Q: The target is a MarR-type helix-turn-helix domain protein from Bacillales, with this sequence: MLNTYIKECLYFTANRLSRVITKMAEDEFAASGLSPTYAYLLMAVYEKEGISQKELGEILHLQPSTVTRLVEKLAVKGLVYNRVEGRMSLIYTTDKGKALEKVIHECWMNLRSRYGAILGHAEGDELSLRLYEVSDQLENKD

The starting binder is this nanobody: DVQLQASGGGSVQAGGSLRLSCVASQNISDSWIVGWYRQVPGSQRERVALIGYDTKLYAGSVEGRFTISRDNAKNSIYLQMNNLKPEDSAVYYCRASWSRWYWGQGTQVTVSS

Co-folded model of the target and the binder:
Amino acid sequence: MLNTYIKECLYFTANRLSRVITKMAEDEFAASGLSPTYAYLLMAVYEKEGISQKELGEILHLQPSTVTRLVEKLAVKGLVYNRVEGRMSLIYTTDKGKALEKVIHECWMNLRSRYGAILGHAEGDELSLRLYEVSDQLENKD
Amino acid sequence: DVQLQASGGGSVQAGGSLRLSCVASQNISDSWIVGWYRQVPGSQRERVALIGYDTKLYAGSVEGRFTISRDNAKNSIYLQMNNLKPEDSAVYYCRASWSRWYWGQGTQVTVSS
């Protein structure tokens, strides 16, 4: 029974995988000077300058209060700034924040390559995409 | 908001081919996840094909027969369906995601024996 609970349940297996991958990401993103969470927020801003805090929460799957805190920390570091337009807070990179894009992309590629070398590169990418889809299905069962 | 317009459905004999198209109302890029889902009455929608950045993911039942593709310059997503079988009959929906998921309206595919 214990092996079934540990090996055949998404709760246990997904949480274990999360801890393992987080450690790898922390190691690889260290070169950027940012934790993976902050680096991913910047990656979203690089993709869409003027992204709203609401959109950031949606794409990063974070609570609004968490997004606000992360944006404030990045602003204090001089990496982003916000502009209020109507009821929306829109997020932009500074020149300093934009200068990190190359290093952040390299960290991302190194992380992907590291687990790809272990799992098989195609298999790692397919697993990532499947996990994204499964998460959406479980969150938005309607 | 992004609107997705699906087309290309229709009736075809088993072994035939169809090509589904889906046009997005605004620019999509390689950073968007895009795909096709299908639904038979009384069942949940199931993934047929999905494209991430470089990666394609197919349902096992369609692998080797269906090909998903995208043309970002035309804001379009395609599903080439070859060697169609009666069990492929369903309403097909396109889907896209950047910060949130958007659904297209369905297009009916009917495969007769």

Numbering each chain sequentially, how does the binder sit?

A: It lies mainly along the target's helix from D125 to D136. Binder I33, L50 and W101 lean on target L129, Y132 and E133, while binder R47 and R95 form salt bridges with target E133 and D136. The tip of CDR3 reaches a second patch around target E47 and I59. All structures and outcomes here come from computer prediction rather than measurement.

Q: Binder W98, in CDR3, rests against target E47, K48 and I51. W98N: keep or toss?

A: Toss; predicted binding worsens. The mutant cannot be placed reliably on the target. Asparagine probably offers too little surface to replace the broad indole ring.

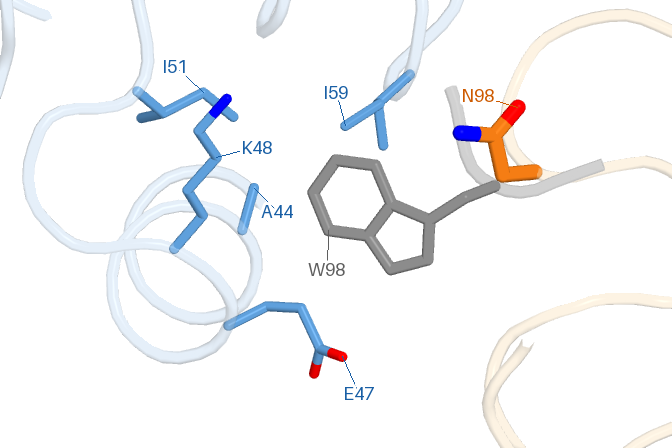
W98N near target E47, K48 and I51, with the old side chain gray, the new one orange and target residues blue. Throughout, dashed lines are the polar contacts of just the one model drawn; the description keeps to bonds found in a majority of the models.

Q: Next door, binder S99 touches target I59. Rank S99K against the starting design.

A: The starting design is predicted to bind far more strongly. The mutant has no dependable pose. Despite nearby target glutamates, a long, charged side chain may sit poorly against isoleucine.

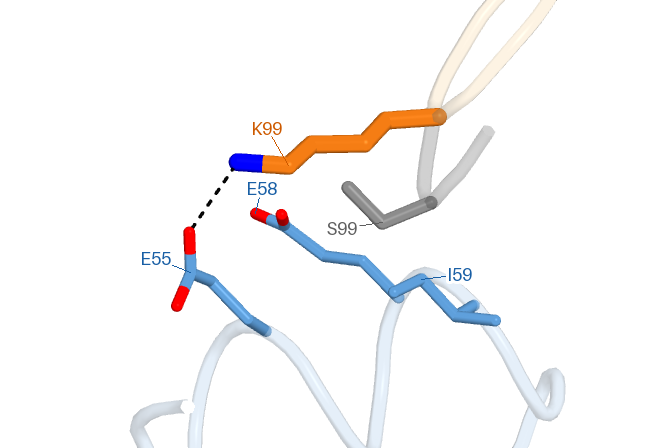
S99K with target E55, E58 and I59.

Q: Binder L57, in CDR2, lies against target R130, S99 meets target I59, and R100 has no steady partner. Are L57Q, S99Q and R100W together expected to increase affinity?

A: No; a large decrease is expected, and the binder's placement becomes uncertain. Losing leucine's nonpolar contact could contribute, but the three effects cannot be separated.

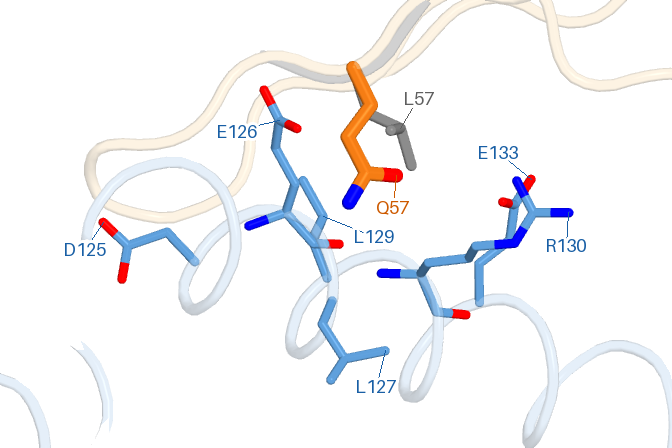
L57Q, overlaid on the earlier pose, with target E126, L129 and R130.

Q: In CDR1, binder S31 hydrogen-bonds to target E47. What's the likely effect of S31F?

A: Likely a large loss in binding. No convincing pose emerges. Phenylalanine cannot make that hydrogen bond, and its ring may be too bulky here.

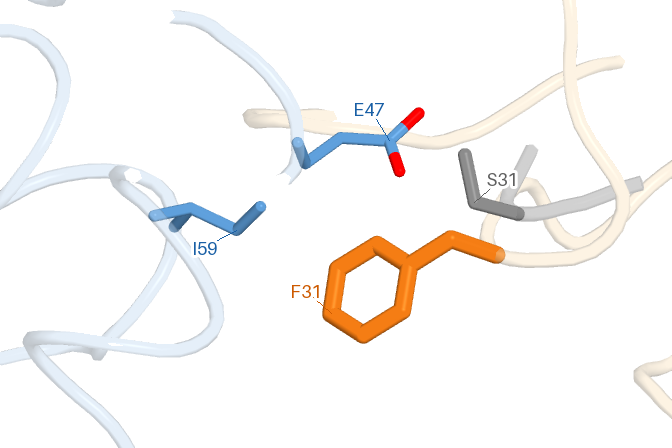
S31F with target E47 and I59.

Q: Binder Y53, in CDR2, has no consistent target contact. With Y53R, is binding tightened or loosened?

A: Tightened, by the look of the prediction, so this mutant becomes the current lead. Arginine finds no steady partner either, so contacts do not explain the gain. Added positive charge might suit this acidic target surface from a distance.

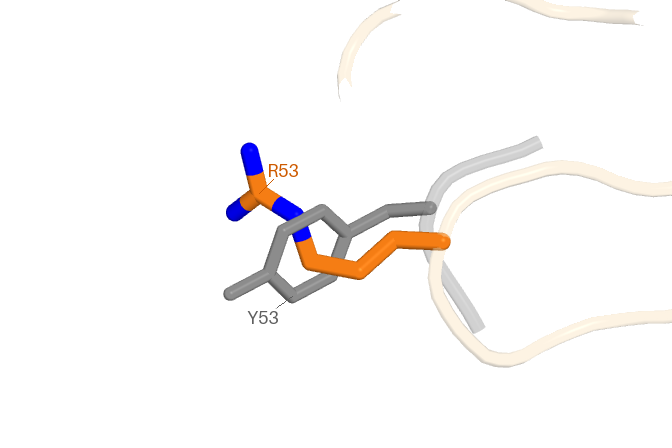
Y53R, with no target residue close enough to be drawn.

Q: In the current lead, binder S99 touches target E58 and I59. Keep or toss S99L?

A: Toss; computed binding worsens. Leucine meets target E55 and I59, while binder W98 loses its contact with target I51. The larger side chain may nudge the loop out of position.

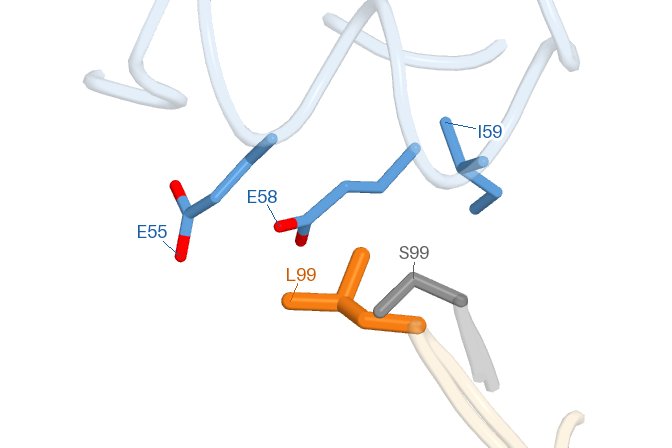
S99L with target E55, E58 and I59.

Q: Binder L57 now rests on target L129 and R130. Which binds more strongly, the L57D mutant or the current lead?

A: The current lead, by a wide predicted margin. The mutant's position is unresolved. Aspartate might seem a partner for arginine, but it removes nonpolar surface and brings negative charge near target E126, both plausible costs.

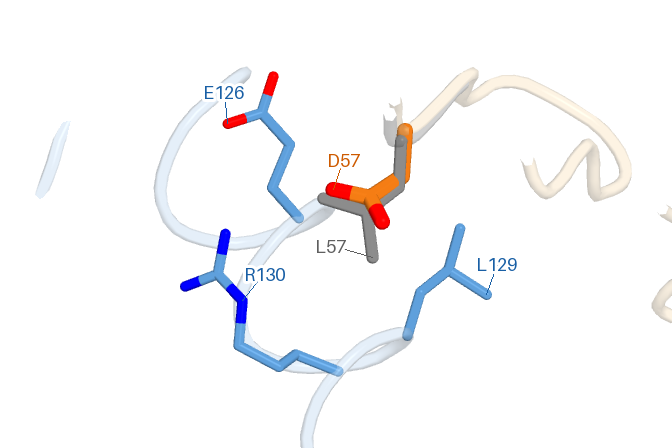
L57D, overlaid on the earlier pose, with target E126, L129 and R130.

Q: Back to binder S31 and its hydrogen bond with target E47. Is S31N expected to increase affinity?

A: No; a decrease is expected. Asparagine keeps the hydrogen bond and also presses against target E47, so the contacts give no obvious cause. Taken with phenylalanine, it suggests that this position prefers a small side chain.

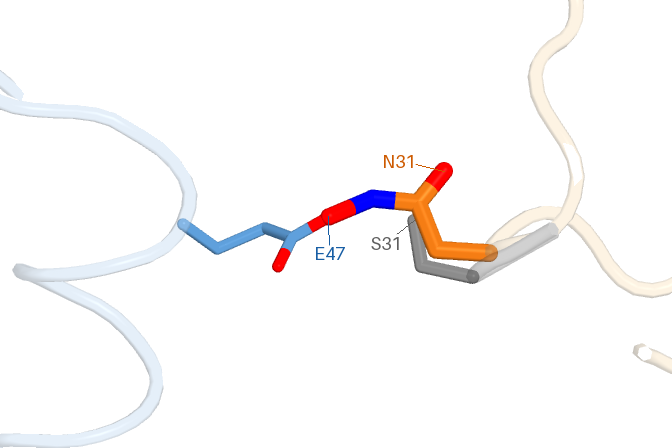
S31N with target E47.

Q: Binder G52 grazes target L129, D54 forms a salt bridge with target R112, and S99 touches target E58 and I59. What's the likely effect of combining G52K, D54E and S99L?

A: Likely a gain in binding, and all three carry forward in the current lead. Binder K52 settles against target L129, L99 touches target I59, and W101 gains contact with target E133. Binder E54 has no steady partner, the hydrogen bonds from S31 and S97 disappear, and W98 leaves target K48.

Lysine's long hydrocarbon stem may cover surface that glycine left bare, but no single replacement can take the credit. S99L alone was unfavorable, so it either depends on its companions or is outweighed by them.

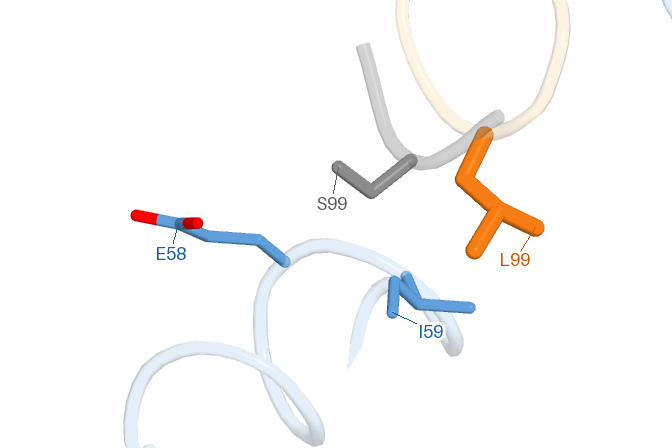
S99L with target E58 and I59.

Q: Binder S97, in CDR3, now only brushes target Y132. Does S97N tighten or loosen binding?

A: It tightens it greatly in the prediction, and joins the current lead. Asparagine both hydrogen-bonds to target Y132 and lies against it, while binder L99 gains contact with target E47. The longer polar side chain probably spans a gap that serine no longer bridged.

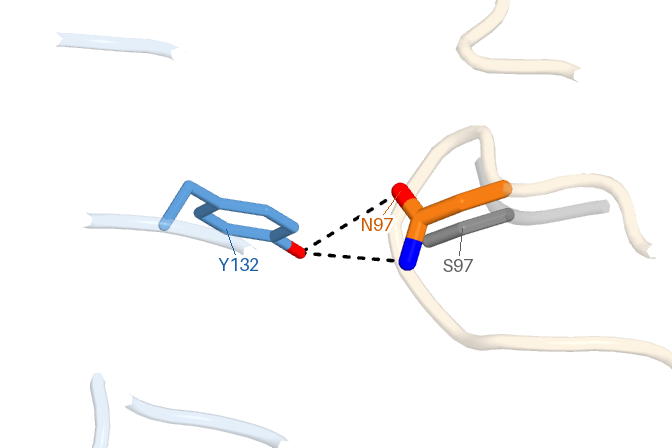
S97N with target Y132.

Q: Binder L50, in CDR2, sits against target E133. L50K: keep or toss?

A: Toss; modelled binding worsens sharply, with no trustworthy pose. A salt bridge looks possible on paper, but binder R47 already pairs with that glutamate. Burying another charge in place of leucine is probably costly.

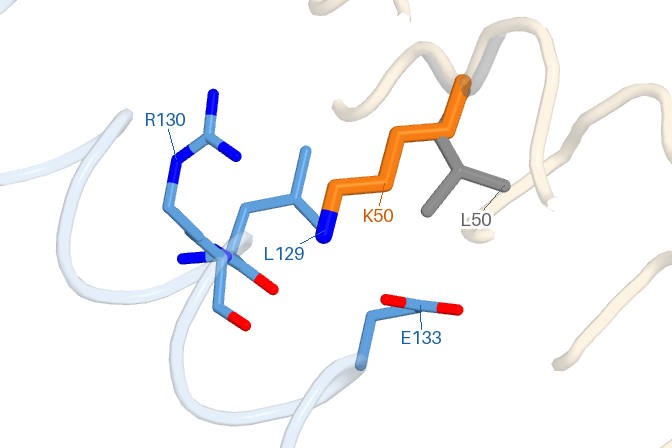
L50K, overlaid on the earlier pose, with target L129, R130 and E133.

Q: Binder I33, in CDR1, nestles against target L129 and Y132. How does I33R rank against the current lead?

A: The current lead is predicted to be far stronger. The mutant finds no settled placement. A leucine and an aromatic ring form a greasy patch, which likely suits compact isoleucine much better than charged arginine.

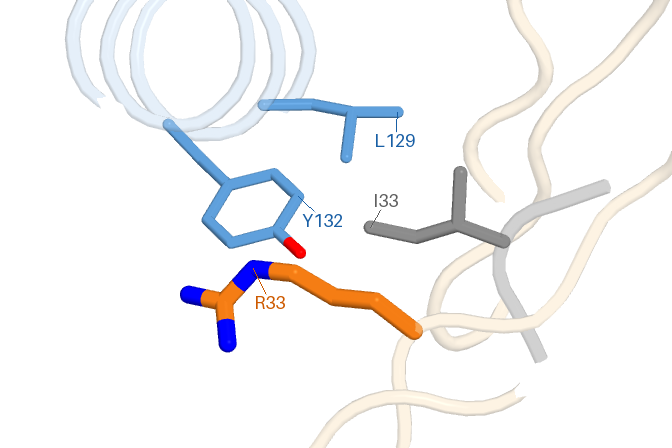
I33R with target L129 and Y132.

Q: Binder R95, at the base of CDR3, forms a salt bridge with target D136. Is R95Y expected to raise affinity?

A: No; a large drop is expected. Tyrosine only skims target D136. Binder W101 picks up target N140 but leaves Y132, and binder W98 and L99 lose a hydrogen bond and a contact, respectively, with target E47. The charge pair apparently helps hold the whole loop in place.

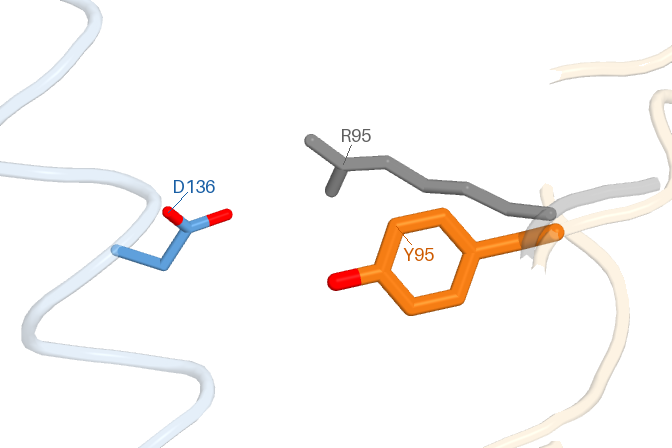
R95Y with target D136.

Q: What's the likely effect of L50V, at the binder leucine lying against target E133?

A: Likely a loss in binding. Valine touches target L129 as well as E133, so no partner goes missing. Its shorter, branched shape may simply fill the space less well.

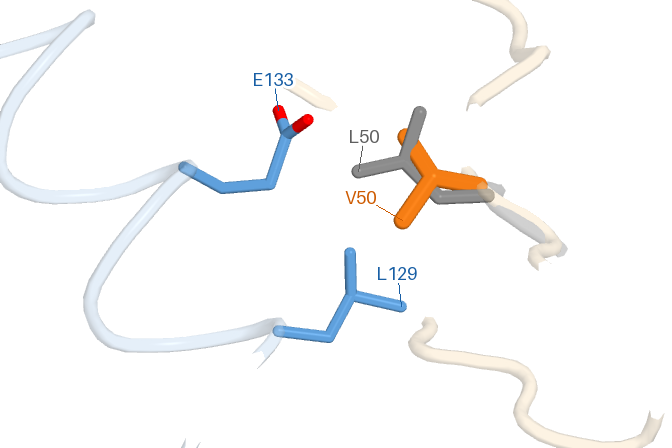
L50V with target L129 and E133.

Q: Binder R53 has no steady partner, N97 hydrogen-bonds to target Y132, and L99 touches target E47 and I59. With R53Y, N97A and L99S, is binding tightened or loosened?

A: Much loosened, going by the prediction. Binder Y53 and A97 have no lasting contacts, and S99 meets target E55. Binder S31 regains its hydrogen bond to target E47, while W98 loses its own and returns to target K48 and I51. Binder K52 leaves target L129, and W101 leaves target E133. Removing the arginine and asparagine that each helped earlier plausibly matters, though their shares are unknown.

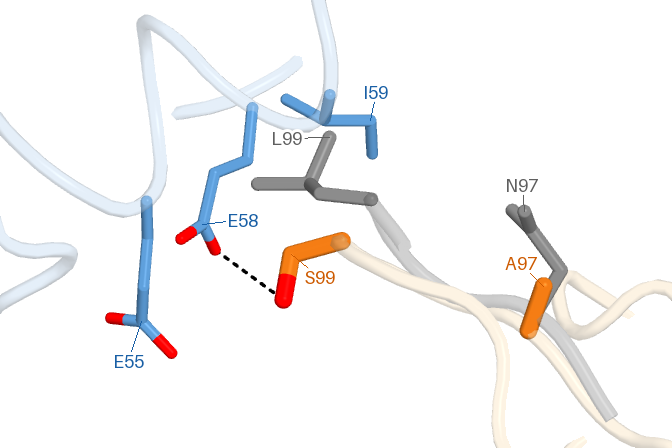
L99S and N97A, with the old binder overlaid on the new pose, near target E55, E58 and I59.

Q: Binder I33 touches target L129 and Y132, L50 meets target E133, and T55 lies across target D125, E126 and L129. Keep or toss I33Y, L50Q and T55S together?

A: Toss; predicted binding worsens greatly, and the pose is uncertain. Added bulk at 33, polarity at 50 and a lost methyl group at 55 could each spoil the fit along the helix.

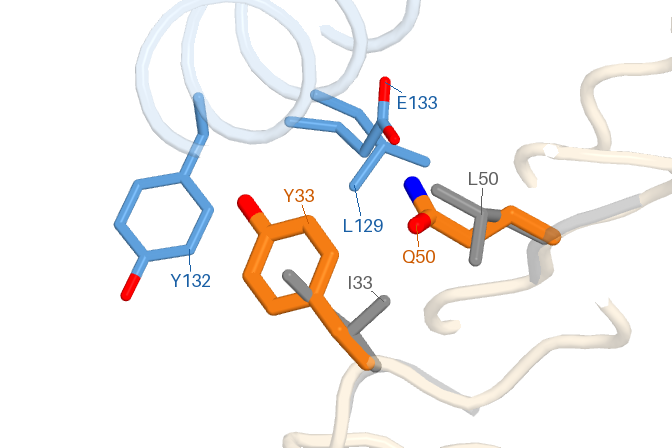
I33Y and L50Q, overlaid on the earlier pose, with target L129, Y132 and E133.

Q: Binder L50 rests on target E133, W98 hydrogen-bonds to target E47, and L99 touches target E47 and I59. Rank the mutant with L50N, W98E and L99V against the current lead.

A: The current lead is far stronger in the prediction. The mutant has no reliable docking position. A glutamate facing target E47 could repel it, though the other two replacements also remove nonpolar surface.

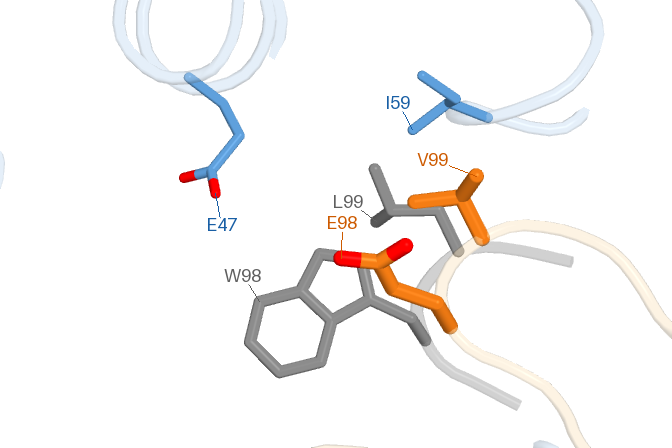
L99V and W98E with target E47 and I59.

Q: Binder L50 meets target E133, R95 pairs with target D136, and L99 lies against target E47 and I59. Are L50F, R95G and L99F together expected to increase affinity?

A: No; a large decrease is expected. Both phenylalanines keep the leucines' partners, but glycine makes no steady contact, and binder W101 no longer lies against target Y132 and D136. The missing salt bridge is a reasonable suspect, given R95Y, although the rings may contribute.

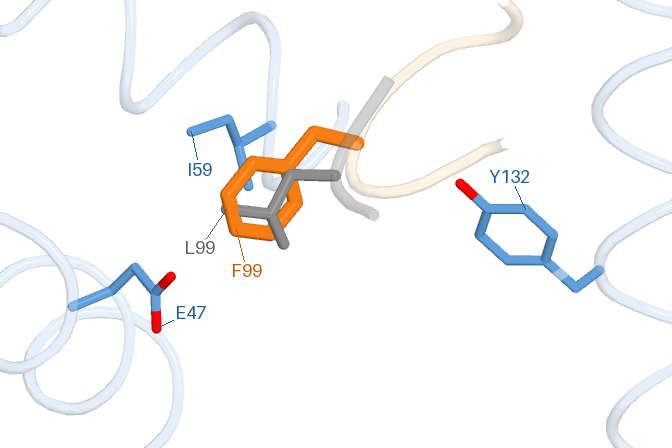
L99F with target E47, I59 and Y132.

Q: Which design comes out best overall?

A: The one carrying G52K, Y53R, D54E, S97N and S99L. It is predicted to bind far better than the start, with a confidently modelled interface. Its sequence is: DVQLQASGGGSVQAGGSLRLSCVASQNISDSWIVGWYRQVPGSQRERVALIKRETKLYAGSVEGRFTISRDNAKNSIYLQMNNLKPEDSAVYYCRANWLRWYWGQGTQVTVSS

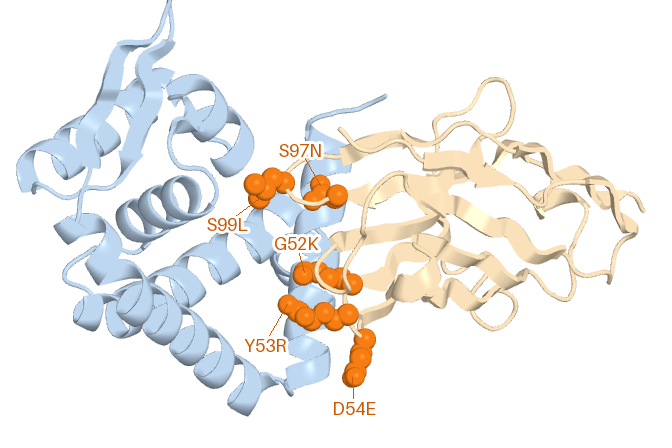
The whole final complex, with the target pale blue, the binder pale orange and side chains that differ from the start as orange spheres.

Q: What does this target want from a binder?

A: The predictions favor nonpolar cover along the target's helix: isoleucine at binder 33 against L129 and Y132, leucine at 50 against E133, and leucine at 57 against E126, L129 and R130. Binder K52 and T55 extend that cover.

They also favor well-placed polar partners, especially arginine at binder 95 for target D136 and asparagine at 97 for target Y132. Binder Y37, R47 and W101 engage target E133, with W101 also reaching Y132 and D136, though none of those three was varied. At the second patch, binder W98 supplies a broad ring and a hydrogen bond to target E47. Binder L99 covers target I59, but succeeds only alongside other replacements. Arginine is favored at binder 53 without any steady contact.

The changes to avoid are charges at binder 33, 50, 57 or 99, larger side chains at 31, smaller ones at 50 or 98, and loss of the salt bridge at 95. An opposite charge nearby on the target is not enough to justify giving up a close nonpolar fit.